The target is a bacterial AlpA family transcriptional regulator.

Target sequence: MNSEPWVTAEDVAQHLGVAKDTVYRWRERKALPAHRVGRLWKFQLSEVDDWVRSGGADEESTGPDKKEFSRR

Starting nanobody, numbered sequentially rather than by an antibody scheme: QVQLVETGGGLVQAGGSLRLSCAASGNIYKILIMGWYRQAPGKQRELVAAIMHGGRPKYADSVQGRFTISRDNAKNAVYLQMNSLTPEDTAVYFCNAILLDPDDPLEMLRYWGQGTQVTVSS

Predicted starting complex, target first:
């Protein structure tokens, strides 16, 4: 919309319907987009949504991996 | 293990409306996003609209203001109300869902429906 407020990990968790710990683990292991503000991680929901929509294990190739370029 | 079933496609005259529905069934733990993509012959599949678990929608610029996506989390269903249709909206519309893997909840799985044809005649 017009502005993108910075939100907390708790806000992201409620937004996605997951535990807050899942949000932190995605930040650490899956590069969930986040920004450090002081001692806290802050998020923009548009970046989170785009990450979810485009990322993760892609079931599009339900059996085979999607890592074809890494072999060549 | 998860199936997406689309309904509501068909033939409609320009300026008309259609409502698409999609329901997910099977071994469902948590659906993060449901949405609709479309593909016209000879073109790449493109996002039409998506809606997050919490209800936040996203629309392609070409459908903003004409289409409305909504979601029923209790039924694992997503709906697309398509108004003011034009021949450029003609495509196969695919339901899409991104879920958490119940066996590895840090991993996301993406499922697709088989598609439903929408044809807008002038």
């Amino acid at each position: 919309m017009n502005s993108e407020p910075w939100v907390t990990a708790e806000d992201v968790a409620q937004h996605l319907g997951v535990a807050k710990d899942t949000v932190y683990r995605w930040r650490e292991r899956k590069a969930l987009p986040a920004h450090r503000v002081g001692r806290l991680w802050k998020f923009q929901l548009s970046e989170v949504d785009d990450w979810v929509r485009s990322g993760g294990a892609d079931e599009e190739s339900t059996g085979p991996d999607k890592k074809e370029f890494s072999r060549r | 293990q998860v199936q997406l079933v689309e309904t509501g496609g068909g033939l409609v005259q320009a300026g008309g409306s259609l409502r698409l529905s999609c329901a997910a069934s099977g071994n469902i733990y948590k659906i993060l996003i449901m949405g609709w993509y479309r593909q016209a012959p000879g073109k790449q599949r493109e996002l039409v609209a998506a809606i997050m678990h919490g209800g936040r929608p996203k629309y392609a610029d070409s459908v903003q203001g004409r289409f409305t996506i909504s979601r029923d989390n209790a039924k694992n269903a997503v709906y697309l109300q398509m108004n003011s249709l034009t021949p450029e909206d003609t495509a196969v519309y695919f339901c899409n869902a991104i879920l958490l893997d119940p066996d590895d909840p840090l991993e996301m799985l993406r499922y697709w429906g088989q598609g439903t044809q929408v044809t807008v005649s002038s």

All structures and outcomes here are computed predictions, and none has been confirmed by experiment.

What does Arg110Ile, in the binder's CDR3, do to the starting design?

Result: Predicted binding is reduced. Arg110 forms a hydrogen bond with the backbone of target Arg53, whereas isoleucine only grazes target Gly55. The binder shifts, and its His53 loses contact with target Gly17. The lost hydrogen bond is a likely cause, and the starting design remains the parent.

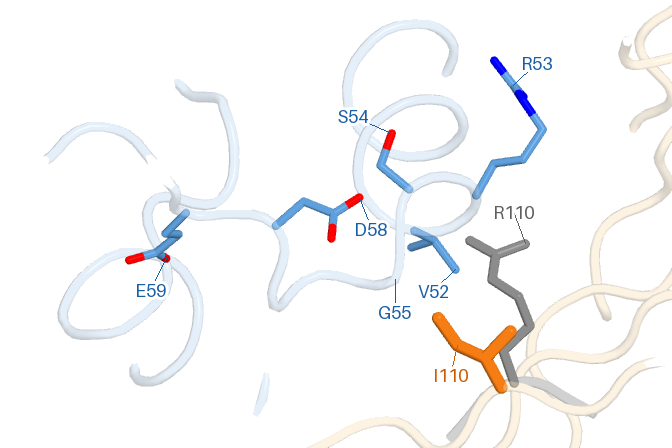
Arg110Ile near target Arg53, Ser54 and Gly55, with the old side chain in gray, the new one in orange and target residues in blue. These views use one predicted model apiece and draw its polar contacts as dashes; the discussion ignores those that don't recur across predictions.

What happens when Glu107Asp shortens an acidic side chain in CDR3?

Result: Predicted binding is essentially unchanged. Either acid forms a salt bridge with target Lys30, which suggests that this pairing tolerates a difference in reach. Binder Met108 adds a contact with target Gly55 to no clear benefit, and the parent keeps Glu107.

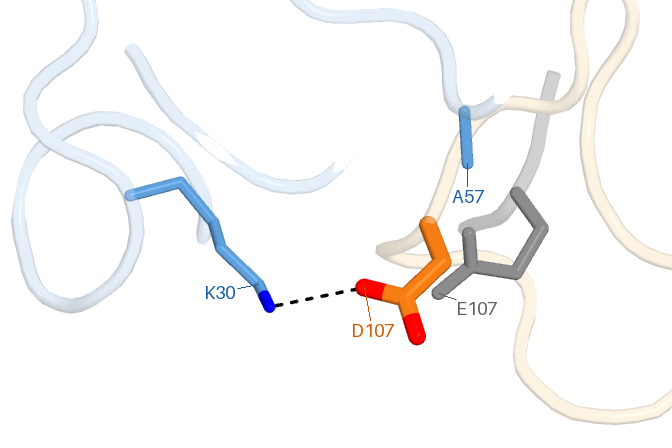
Glu107Asp with target Lys30 and Ala57.

How does Arg110Trp, which puts a large ring in CDR3, compare with the parent?

Result: The mutant comes out behind in the prediction. It cannot be placed reliably on the target, so its contacts offer no explanation. Since isoleucine also falls short, arginine's hydrogen bond to the backbone of target Arg53 may be hard to replace with hydrophobic bulk. Arg110 stays.

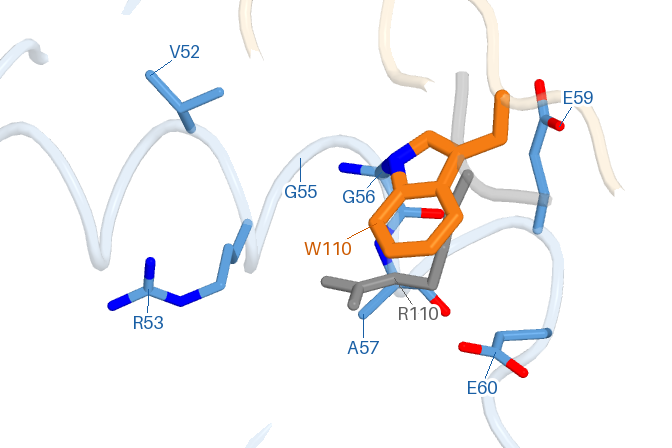
Arg110Trp with target Val52, Arg53, Gly55 and Glu59.

What is the effect of Met52Gln, a polar substitution in CDR2?

Result: It is expected to reduce affinity. Glutamine rests against target His15 and Asp49 as methionine does, and even adds a hydrogen bond to Asp49. However, binder Leu47 loses contact with target Arg53, and binder Arg56 loses its salt bridge to target Glu4. The new bond probably cannot repay those losses and the cost of taking an amide out of water. Met52 is retained.

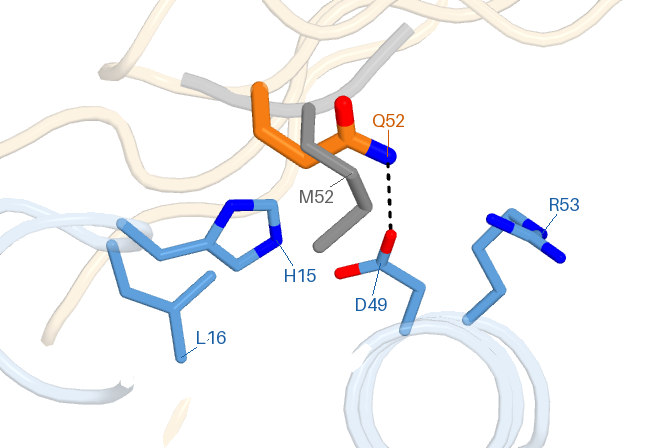
Met52Gln among target His15, Leu16, Asp49 and Arg53.

What follows when Lys30Gln removes a positive charge from the binder's CDR1?

Result: The modelled interface improves. Both side chains lie against target Gly17 and hydrogen-bond to its backbone, so the contacts do not explain the gain. Possibly a neutral donor is cheaper to bury where there is no acidic partner. This mutant becomes the parent.

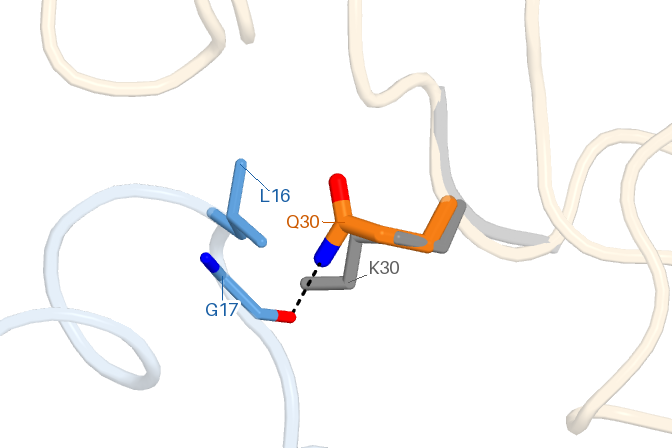
Binder Lys30Gln beside target Leu16 and Gly17.

How does this parent respond to His53Thr in CDR2?

Result: The mutant is predicted to bind more weakly. The histidine ring lies against target Leu16 and Gly17, while threonine only brushes target His15 and Leu16. Binder Gln30 also stops packing against Gly17. Threonine seems too short to cover this surface, and the substitution is dropped.

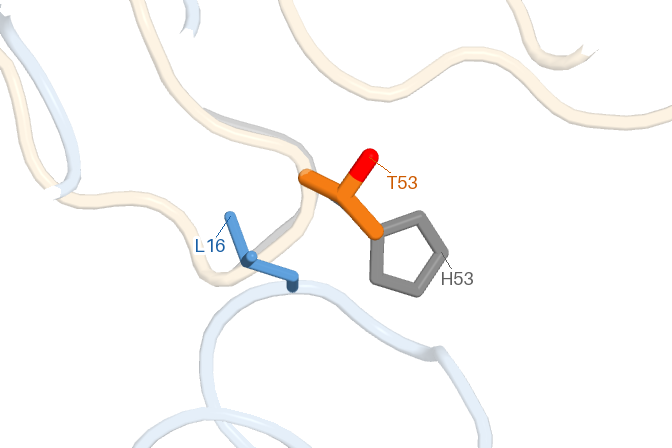
His53Thr beside target Leu16, with the old binder superimposed on the new pose.

What about a hydrophobic side chain at the same position, His53Ile?

Result: The modelled interface deteriorates. Isoleucine reaches target Leu16 but not Gly17. Binder Gln30 gains a hydrogen bond to the Leu16 backbone while losing its packing against Gly17, and target His15 loses both its contact with binder Met52 and its backbone hydrogen bond with binder Gly54. A side chain branched close to the backbone may fit here less well than a flat ring. The parent keeps His53.

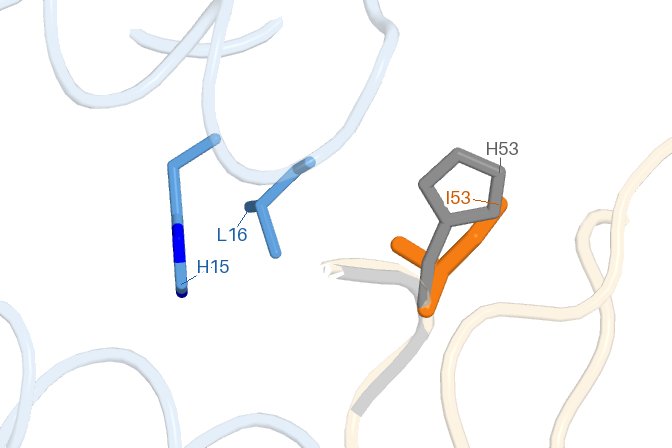
His53Ile beside target His15 and Leu16, with the old binder overlaid on the new pose.

What does Met108Ile change in CDR3?

Result: Predicted binding is sharply reduced. In the parent, methionine spans target Trp26, Trp51, Val52 and Gly56, but isoleucine reaches only the tryptophans. The binder moves, its Ile33 leaves target Arg53, and its Arg56 loses both contact with target Leu45 and the salt bridge to target Asp49. Isoleucine's shape probably seats poorly in this hydrophobic patch, with effects across the interface. Met108 stays.

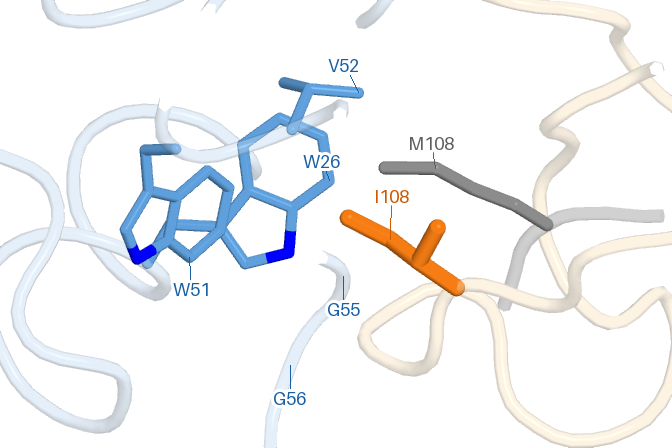
Met108Ile among target Trp26, Trp51, Val52 and Gly56.

How does Lys58Phe, which trades a CDR2 charge for a ring, fare?

Result: It comes out about level in the prediction. Lysine sits against target Arg53, bringing like charges together. Phenylalanine removes that repulsion but hardly reaches the arginine, and the binder shifts. The relief and the lost packing may cancel, and the substitution is not carried forward.

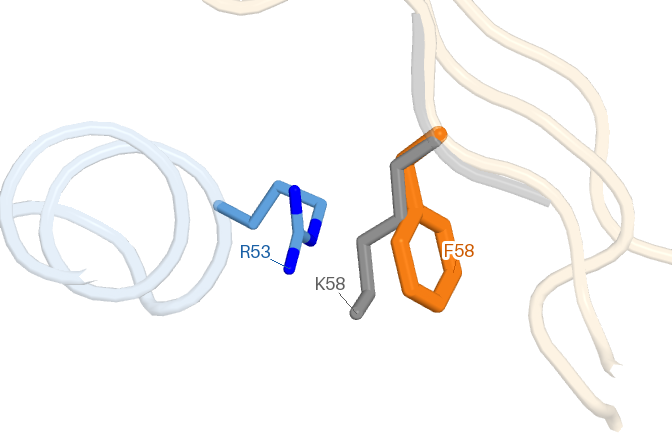
Lys58Phe near target Arg53, with the old binder superimposed on the new pose.

What happens when Pro105Asp adds an acid to CDR3?

Result: Expected affinity stays about the same. Proline and aspartate alike only skim target Thr22 and Trp26, so the position appears to be peripheral. The parent keeps Pro105.

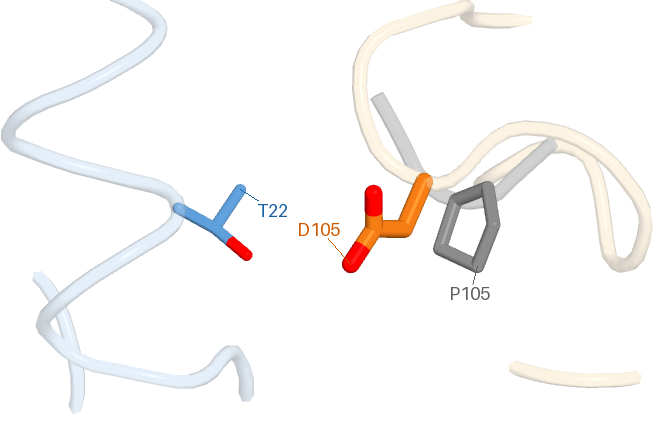
Pro105Asp near target Thr22.

And what if an acid goes into CDR1, with Ile33Glu?

Result: The substitution is expected to enhance affinity. Isoleucine touches target Val52 and Arg53. Glutamate gives up Val52 but stays against Arg53 and forms a salt bridge with it. The binder settles differently, and its Leu32 now meets target Leu16. Pairing the arginine's charge is the likely benefit, and Glu33 joins Gln30 in the parent.

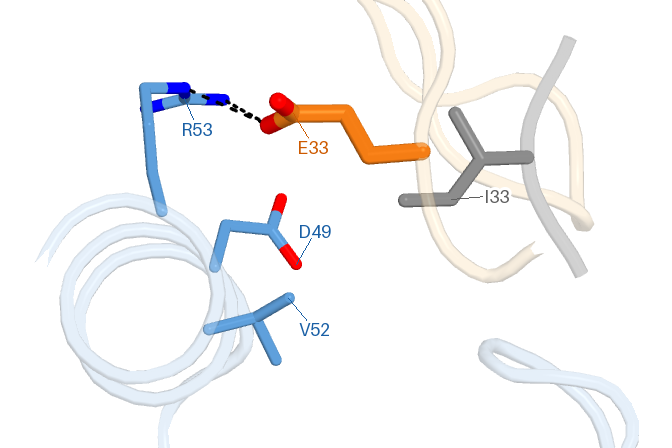
Ile33Glu with target Asp49, Val52 and Arg53.

How does His53Thr behave in CDR2 now that the parent carries Glu33?

Result: The mutant comes out far behind in the prediction. Histidine's packing against target Leu16 and Gly17 gives way to glancing contact with these residues and target His15. Binder Gln30 loses its hydrogen bond to the Gly17 backbone, and binder Leu32 loses its new contact with Leu16. The penalty is larger than before, perhaps because more of CDR1's fit now depends on the ring. His53 is retained.

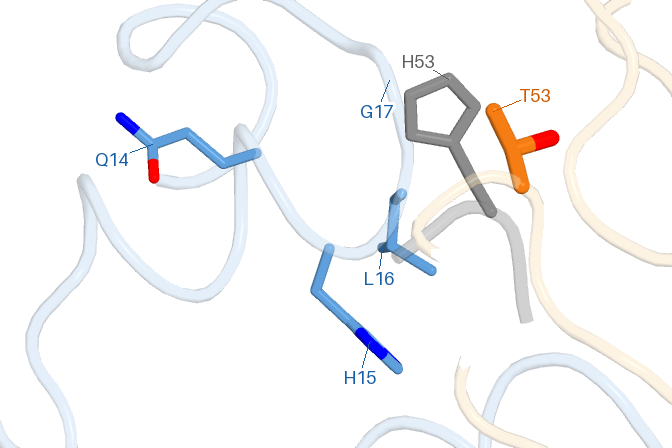
His53Thr with target Gln14, His15, Leu16 and Gly17.

What is the effect of Met108Leu in CDR3?

Result: Predicted binding is about the same. Leucine contacts target Trp51 and Val52, just as methionine does in this parent, and binder Leu32 gains contact with target Trp26. Leucine branches farther from the backbone than isoleucine does, so their different outcomes suggest that shape matters alongside hydrophobicity, although they are tested in different parents. Met108 stays.

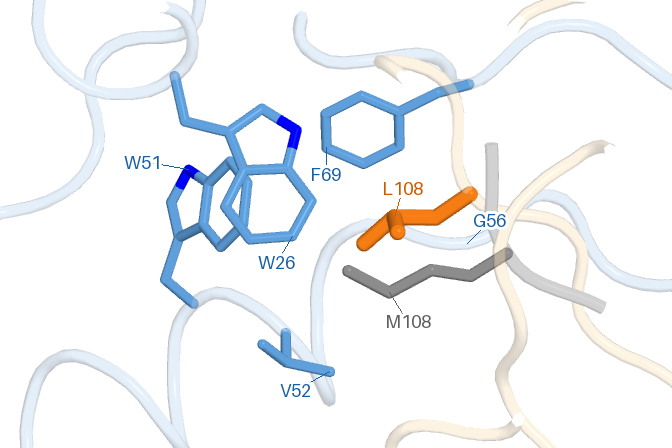
Met108Leu among target Trp26, Trp51, Val52 and Phe69.

What does adding a side chain to CDR2 with Gly54Leu do?

Result: The modelled interface is about as good as the parent's. The hydrogen bond with target His15 survives, as it runs from backbone to backbone. Leucine adds packing against His15, the binder shifts, and its Leu32 reaches target Trp26, yet these contacts bring no clear gain. The parent keeps Gly54.

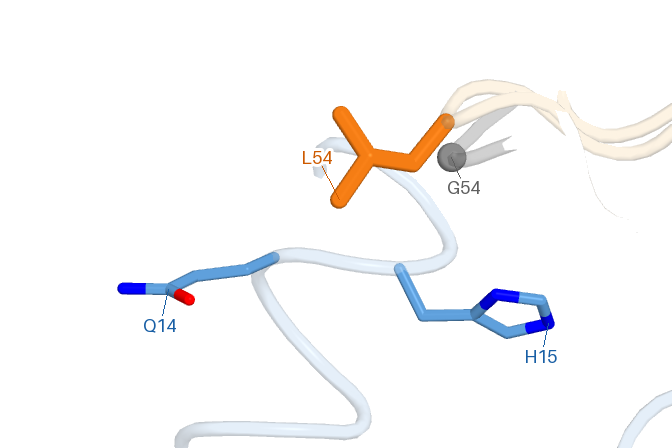
Gly54Leu beside target Gln14 and His15.

How does CDR1 respond to Leu32Trp?

Result: The mutant is predicted to bind much more weakly. Leucine sits against target Leu16 and Val52, while with tryptophan no dependable binding arrangement emerges. The ring system may be too large for that space, but there are no trustworthy contacts to confirm this. Leu32 is retained.

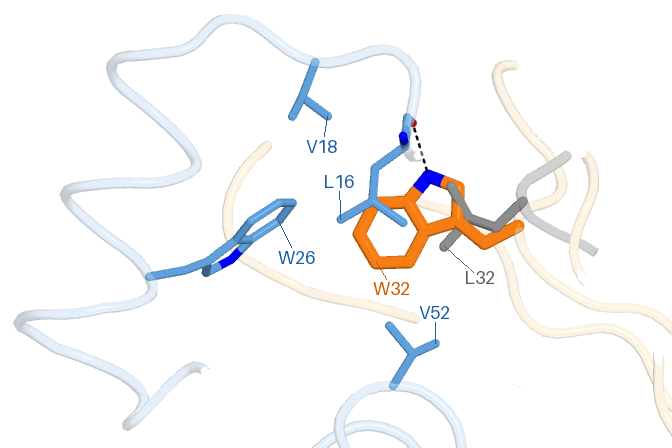
Leu32Trp among target Leu16, Val18, Trp26 and Val52.

What happens with His53Tyr in CDR2?

Result: Predicted binding is improved. Tyrosine lies against target Leu16 and Gly17 as histidine does. Binder Gln30 gains a hydrogen bond to the Leu16 backbone, and binder Leu32 gains contact with target Trp26. Each of those gains also appears in mutants that do not improve, so neither explains the result alone. Taken with threonine and isoleucine, the result suggests that a flat aromatic ring covers this surface while preserving neighbouring contacts. Tyr53 is carried forward.

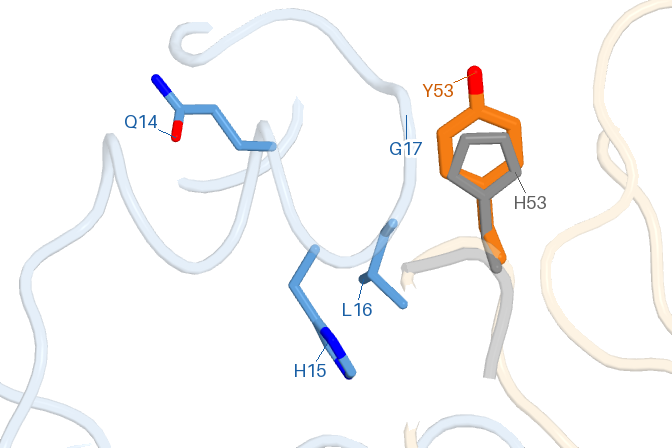
His53Tyr with target Gln14, His15, Leu16 and Gly17.

The best design overall is Lys30Gln + Ile33Glu + His53Tyr, which comes out far ahead of the starting nanobody in the prediction.

Final sequence: QVQLVETGGGLVQAGGSLRLSCAASGNIYQILEMGWYRQAPGKQRELVAAIMYGGRPKYADSVQGRFTISRDNAKNAVYLQMNSLTPEDTAVYFCNAILLDPDDPLEMLRYWGQGTQVTVSS

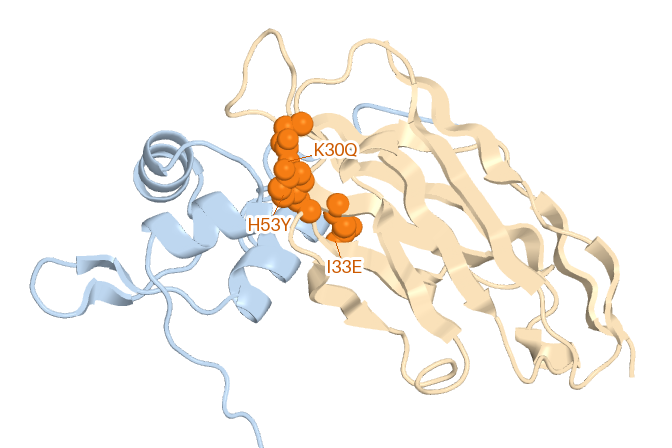
The whole final complex, with the target in pale blue, the binder in pale orange and the side chains of Lys30Gln + Ile33Glu + His53Tyr as orange spheres.

What does this target want from a binder?

Along target His15, Leu16 and Gly17, where a helix runs into a loop, the predictions favor an aromatic ring at binder position 53, with tyrosine ahead of histidine, and a neutral hydrogen-bond donor such as glutamine at position 30. Around target Arg53, they favor glutamate at binder position 33 to pair with the charge and arginine at 110 to bond with the backbone.

Against the hydrophobic surface of target Trp26, Trp51 and Val52, they favor leucine at binder position 32 and methionine or leucine at 108, with methionine at 52 covering the adjoining target His15 and Asp49. The final model also has binder Ile98, Leu100 and Leu106 supplying packing, and salt bridges from binder Arg56 to target Asp49 and from binder Glu107 to target Lys30. Of these binder positions only 107 is varied, and either acid serves. The substitutions tried at binder positions 54, 58 and 105 make little predicted difference.

In the binder, the predictions argue against threonine or isoleucine at 53, isoleucine at 108, tryptophan at 32, glutamine at 52, and hydrophobic replacements for Arg110.